A tryptophan lies beside a tyrosine on the strands of this target, a PepSY domain-containing protein from Ignavibacteria, and together they offer a binder a broad aromatic surface. Our starting binder is a 63-residue miniprotein with three helices. Every structure and effect below is a model's prediction, plausible but untested by experiment.

Target sequence: MTALKTLLLLTFVCCININAQFDIDKIMTIEFSSSSQEIKNLYQNITWEEKSSERGSSLSYYDWLEPNSLRISFSFNTKNEMTIKSITNGKRNETDAKKVFEQIKALAQNKLGKKFEEKSFFGVDLKIWKSDPRFDVLLTTKDDRASLVIAKKGSLPMI

Starting binder: METERERERERERLREQFDEEEDREFIRLALTLASPVEAYEKLSKTSKLNITLEEFIRRAFAQ

Here is the predicted structure of the unmutated complex.
Amino acid sequence: MTALKTLLLLTFVCCININAQFDIDKIMTIEFSSSSQEIKNLYQNITWEEKSSERGSSLSYYDWLEPNSLRISFSFNTKNEMTIKSITNGKRNETDAKKVFEQIKALAQNKLGKKFEEKSFFGVDLKIWKSDPRFDVLLTTKDDRASLVIAKKGSLPMI
Amino acid sequence: METERERERERERLREQFDEEEDREFIRLALTLASPVEAYEKLSKTSKLNITLEEFIRRAFAQ
Repeated sequence: MTALKTLLLLTFVCCININAQFDIDKIMTIEFSSSSQEIKNLYQNITWEEKSSERGSSLSYYDWLEPNSLRISFSFNTKNEMTIKSITNGKRNETDAKKVFEQIKALAQNKLGKKFEEKSFFGVDLKIWKSDPRFDVLLTTKDDRASLVIAKKGSLPMI
Repeated sequence: METERERERERERLREQFDEEEDREFIRLALTLASPVEAYEKLSKTSKLNITLEEFIRRAFAQ
């Protein structure tokens, strides 16, 4: 009995550690109407990185699709309005970027549905979800890069 | 604290895998290629583009 309970606890702890990865729901839950302070208050266990420039500001943190690192960013324009939510892989190689692309594609299809446009332009592959009237979702890869971009409609090209 | 210093070193190693300017341009490229007509029309209204849509699209692909 005690040995079985110990094994179940260890298995549960191991599963938590193995599954501590990127969660697309966390990003989708954060609304474009959120301020940077509201986001920081909502997720206090994250070590946020903040940057500002004449073009606007961003709030970002690191996450994982093991073994690949990700940077999750929320971008604000000069009026402090959020326009972009993005996930980009840490640079490694083209094979790893394609793996990140496929992993994020599966998560995005599960969340957003299977109705999307596909485009391919000179080494750039795109999956595009446009059905929501509030935002567009783009999944793209080129060379050693892959990114999921959630863009508030009307934000092009004010990035 | 040793834990805080250890976390900062880990963040520095992670930062080396990312280039903010390159990532911004990659995202901008993706947004342009997803809706090239919309991007062109919007820029034409605000920036007085002096190129055709075909040239705009071609330049986006030259990235």

That aromatic pair is Trp64 and Tyr62, and the binder's first helix rests against it. The second helix crosses charged residues, including the target's Lys51 and Arg145, then a greasy patch around Leu138. The third reaches Phe121 and Phe122. Each round makes a few swaps in the current lead, the best binder so far, and is judged against it.

What do Glu22Lys, Ala34Tyr and Val37Ile do to the starting design? Predicted binding is far weaker, and the model cannot place the binder with confidence. Glu22 had formed salt bridges with the target's Lys91 and Arg145, while Val37 had no steady partner. Ala34 sat against the target's Ile128 and Leu138, where a tyrosine may be too bulky.

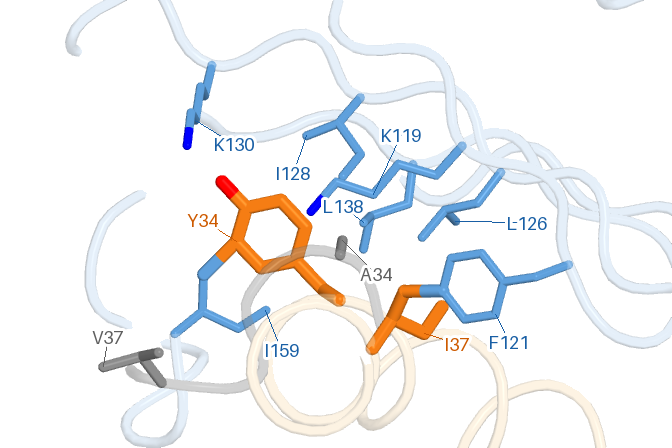
Ala34Tyr and Val37Ile near the target's Lys119, Ile128 and Leu138, with old side chains gray, new ones orange and target residues blue. The close-ups each come from a single predicted structure, whose polar contacts are dashed; the text follows the consensus of the predictions, so the two can differ.

How about Glu20Lys, Glu21Leu and Leu29Tyr? The predicted effect is strongly negative, with no reliable pose. The two glutamates had paired with the target's Lys51 and Arg55, and Leu29 only grazed Val124. Both salt bridges are given up, and a lysine at position 20 would plausibly repel Lys51.

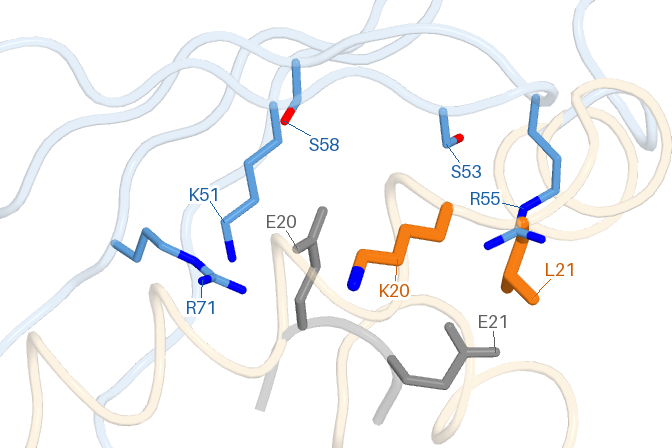
Glu20Lys and Glu21Leu, overlaid on the earlier pose, near the target's Lys51 and Arg55.

What happens with Leu14Asp and Glu41Lys? The pair is predicted to be harmless but no improvement, so the lead stands. Position 14 trades its packing on the target's Tyr62 and Trp64 for a hydrogen bond to Ser69, which may compensate. Position 41 has no steady contact either way.

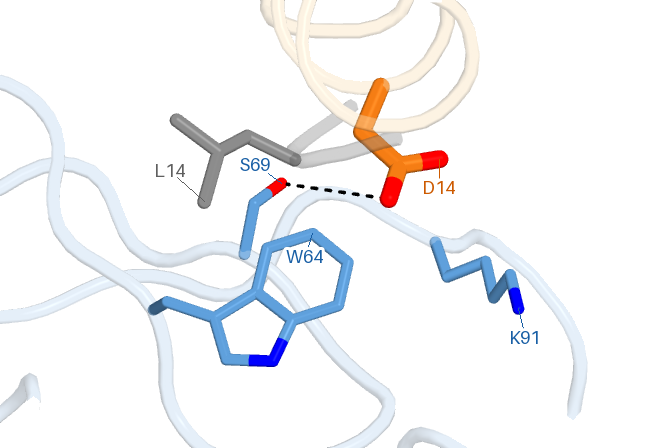
Leu14Asp near the target's Trp64, Ser69 and Lys91, with the old binder overlaid on the new pose.

Where do Leu14Asn, Glu22Asp and Leu31Ala take us? Computed binding goes down sharply, and no convincing complex forms. Leu31 had nestled against the target's Leu138, Leu156 and Ile159, and alanine is probably too short to fill that space. The other swaps also alter interface residues, so the cause is uncertain.

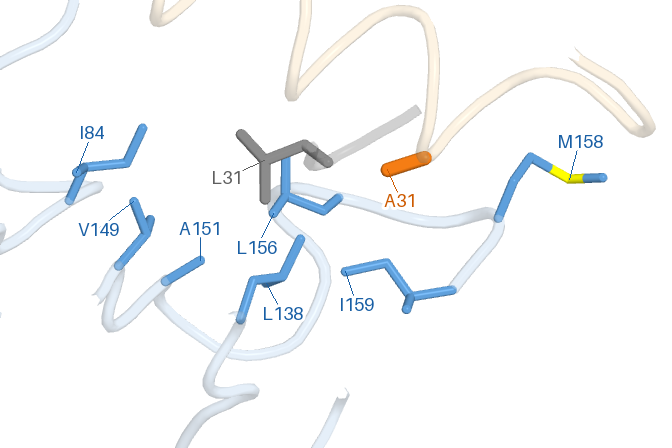
Leu31Ala beside the target's Leu138, Leu156 and Ile159.

What comes of Arg11Val, Leu14Ile and Asp19Met? These are predicted to be very harmful, leaving the binder's position unresolved. Arg11 and Asp19 had merely brushed the target's Tyr62 and Arg71, while Leu14 lay on the aromatic pair. Those contacts do not explain so large a drop.

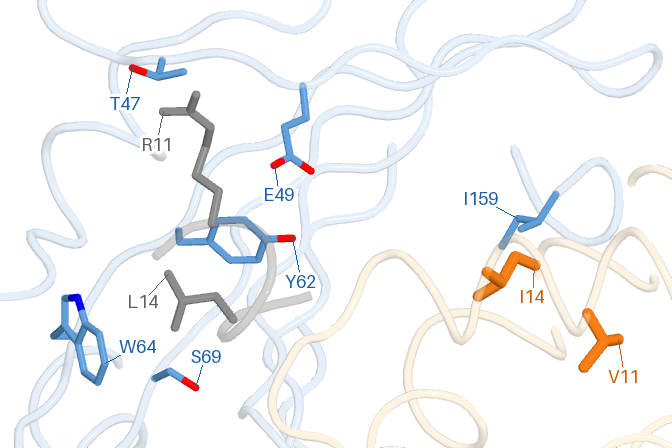
Leu14Ile and Arg11Val, overlaid on the earlier pose, near the target's Tyr62 and Trp64.

How does the binder respond to Leu31Ile and Lys42Tyr? Predicted binding is stronger, and both swaps enter the current lead. The pose shifts. Ile31 keeps the target's Leu156 and exchanges Leu138 and Ile159 for Pro157, while Tyr42 loses the lysine's contact with Met158. The binder's Asp23 and Ser35 gain hydrogen bonds to Thr88 and the backbone of Met158. The benefit may come from this reseating as a whole.

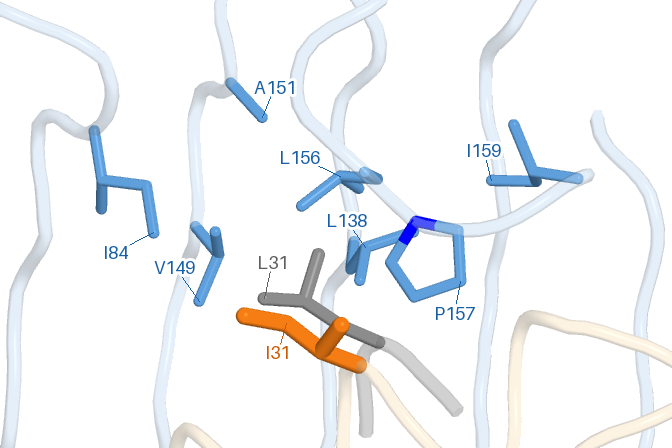
Leu31Ile among the target's Leu138, Leu156, Pro157 and Ile159.

What about Leu14Asp, Glu20Leu and Ala34Phe? Computed binding falls steeply, with no trustworthy pose. Asp14 was tolerated earlier, so suspicion leans toward the others. Leucine cannot keep Glu20's salt bridges to the target's Lys51 and Arg71, and phenylalanine puts a large ring where a methyl group met Leu138.

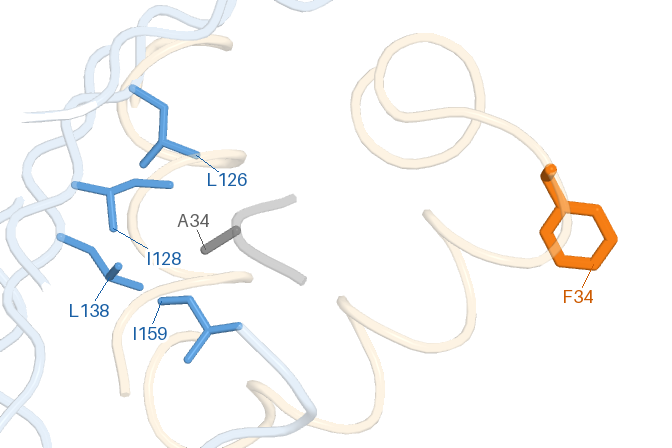
Ala34Phe, overlaid on the earlier pose, near the target's Ile128 and Leu138.

What is the effect of Glu2Pro, Arg11Phe and Glu22Lys? The predicted effect is positive, and all three are carried forward. Where Arg11 touched the target's Thr47, Phe11 spreads across Tyr62, Asp63, Trp64 and Ser69. Pro2 also reaches Trp64, which the glutamate did not. Covering these rings with nonpolar groups plausibly outweighs the salt bridge to the target's Lys91 lost at position 22, especially as the binder's Glu10 picks up that partner.

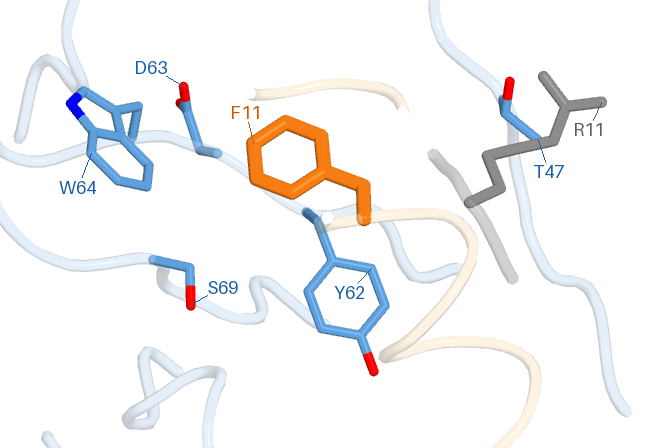
Arg11Phe beside the target's Thr47, Tyr62 and Trp64.

How do Glu8Asp, Phe11Leu and Phe26His fare? Predicted binding is much weaker. Position 8 loses only a glancing contact, and Leu11 still lies on the target's Tyr62 and Trp64. Phe26 had covered the target's Thr140 to Lys142 and Arg145 to Ser147, but histidine keeps just Arg145 and a hydrogen bond to Ser147. A more polar side chain may suit this surface poorly.

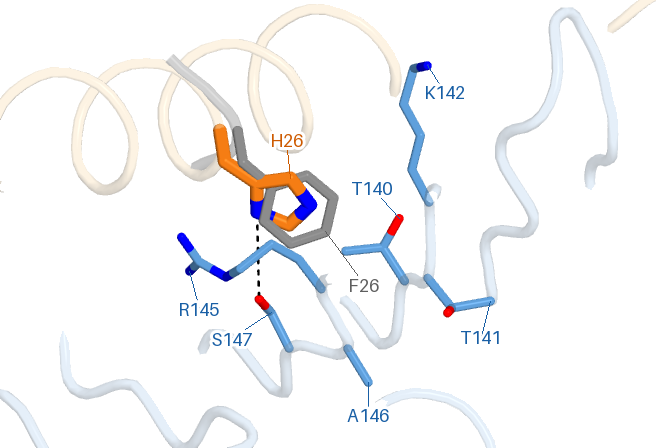
Phe26His against the target's Thr140, Arg145 and Ser147.

What follows from Phe11Met and Arg15Trp? The predicted effect is heavily negative, and the model finds no dependable fit. Methionine replaces the ring on the target's aromatic pair. Arg15 had lain along the target's Thr47, Glu49 and Tyr62, and a rigid, uncharged tryptophan may fit badly beside that acid.

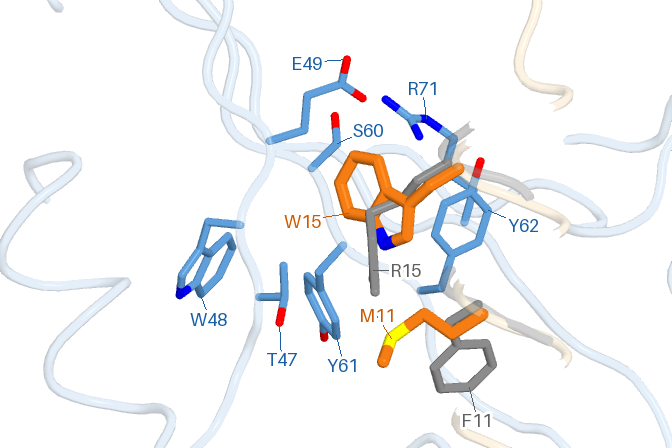
Arg15Trp and Phe11Met near the target's Thr47, Glu49 and Tyr62.

What do we get from Phe11Val, Leu33Glu and Pro36Leu? Computed binding goes up, making this the current lead. Val11 still touches the target's Tyr62 and Trp64, so a ring is apparently unnecessary, and the binder's Arg7 gains a salt bridge to Glu66. Position 33 moves from the target's Val124 to Phe121. Leu36 has no steady contact, though replacing a proline could stabilize the helix. No one swap can take the credit.

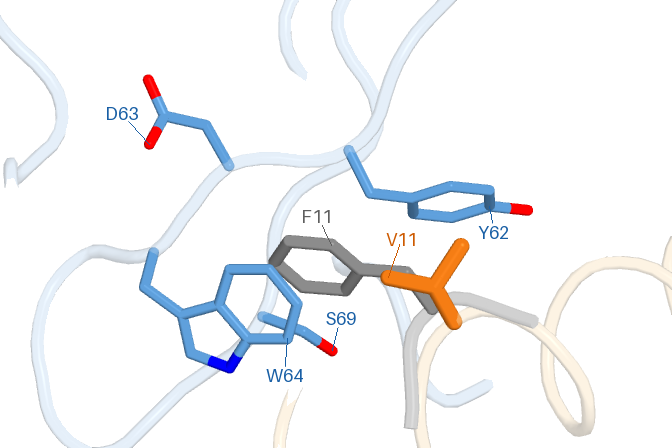
Phe11Val beside the target's Tyr62 and Trp64.

How do Asp23Tyr, Arg24Leu and Glu41Tyr play out? They are predicted to be severely harmful, with no clear binding pose. Asp23 had paired with the target's Arg92 and Arg145, and Glu41 with Lys119, while Arg24 hardly reached Ser53. Removing both acids probably leaves those positive charges poorly matched.

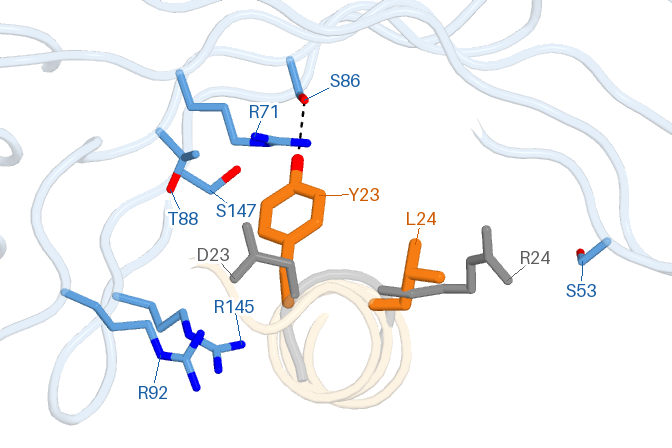
Asp23Tyr and Arg24Leu near the target's Ser53, Arg92 and Arg145.

What changes with Lys22Arg, Phe26Ile and Glu38Arg? Predicted binding is about the same, and the swaps are not kept. Arg22 pairs with the target's Asp144 but sits near Arg145. Ile26 stays nonpolar, packing on the target's Arg92 and Arg145 while leaving Thr140, Ala146 and Ser147. Position 38 trades a salt bridge to the target's Lys130 for one to Glu117, so either charge meets both attraction and repulsion.

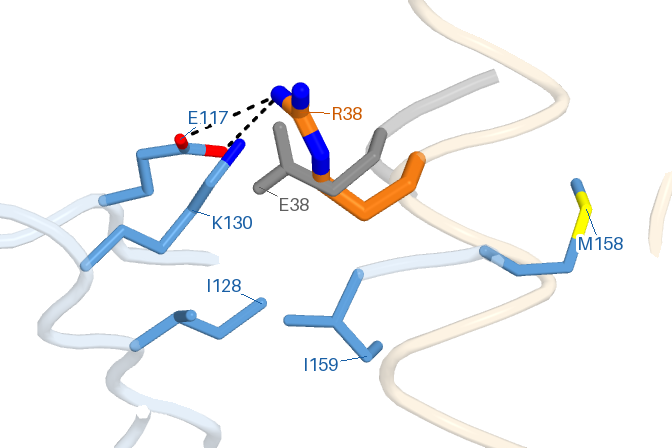
Glu38Arg near the target's Glu117, Ile128 and Lys130.

What results from Glu10Ile and Glu20Leu? Computed binding drops a long way, and the binder's placement becomes uncertain. Glu10 had packed on the target's Trp64 and paired with Lys91, while Glu20 lay against Lys51. Again, acids near target lysines seem to matter, though their separate contributions are unknown.

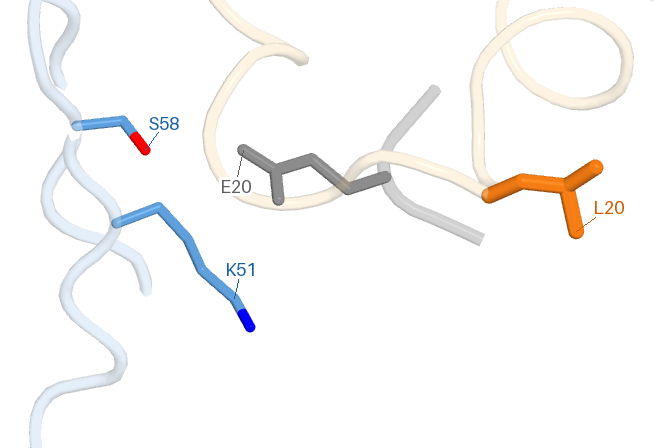
Glu20Leu, overlaid on the earlier pose, near the target's Lys51 and Ser58.

What do Ala34Leu, Glu38Arg and Glu54Asn bring? Predicted binding is weaker. Leu34 keeps the target's Ile128 but leaves Leu138 for Lys119 and Leu126, and the binder's Ile31 and Ser35 lose Pro157, as though the extra bulk displaces the helix. Arg38 again pairs with the target's Glu117. Asn54 keeps its packing on the target's Phe122 but loses Phe121 and a backbone hydrogen bond, which could also contribute.

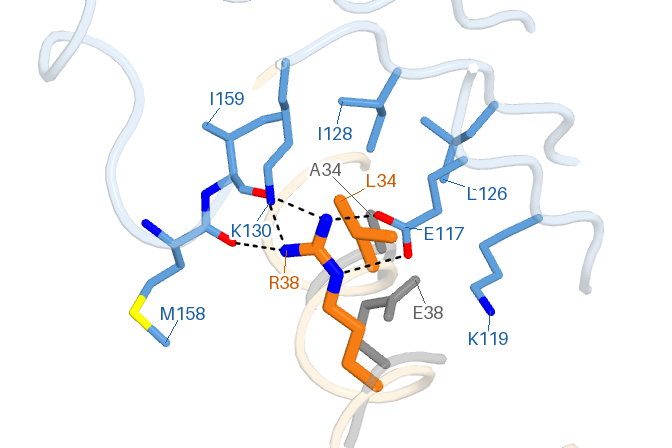
Glu38Arg and Ala34Leu near the target's Glu117, Leu126 and Ile128, with the old binder overlaid on the new pose.

What happens with Pro2Asp, Lys22Arg and Ile57Leu? The predicted effect is neutral, so the lead stands. Asp2 loses the proline's contact with the target's Glu66, and Arg22 again finds Asp144 while close to Arg145. Leu57 packs on the target's Phe121 and Phe122 just as isoleucine did.

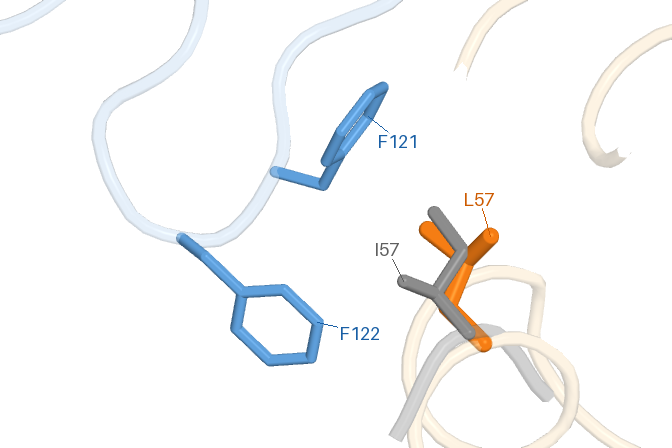
Ile57Leu against the target's Phe121 and Phe122.

The best design overall carries Glu2Pro, Arg11Val, Glu22Lys, Leu31Ile, Leu33Glu, Pro36Leu and Lys42Tyr. Its predicted binding is far stronger than the starting design's, and its interface is modelled with confidence.

Final binder: MPTEREREREVERLREQFDEEKDREFIRLAITEASLVEAYEYLSKTSKLNITLEEFIRRAFAQ

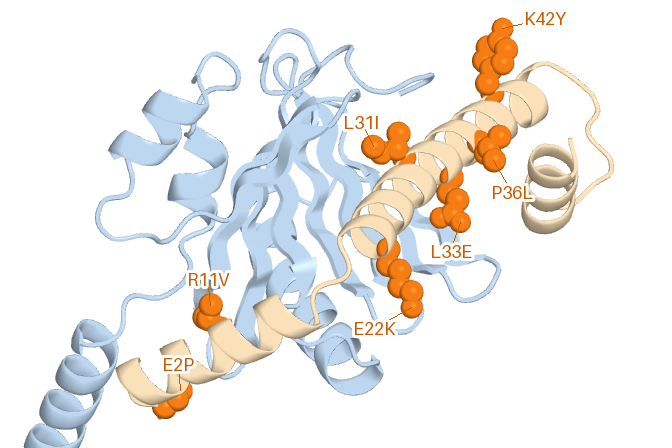
The final complex, with the target pale blue, the binder pale orange and side chains that differ from the start as orange spheres.

So what does this target want? Since swaps always come in groups, the lessons are inferences. The predictions favor nonpolar cover on its greasy patches: valine or phenylalanine at binder position 11 on Tyr62 and Trp64, phenylalanine or isoleucine at 26 beside Arg145, isoleucine at 31 near Leu156, and isoleucine or leucine at 57 on Phe121 and Phe122. They also favor a small residue at 34, against Ile128 and Leu138, where every larger replacement comes with weaker predicted binding.

Around those patches, the predictions favor matched charges: acids at binder positions 10, 20 and 23 facing the target's Lys91, Lys51, Arg92 and Arg145, and arginines at 7 and 15 facing Glu66 and Glu49. Positions 22 and 38 appear to accept either charge. The changes to avoid are stripping out those acids, adding bulk at 34, shrinking 31 to alanine, and putting histidine at 26 or tryptophan at 15.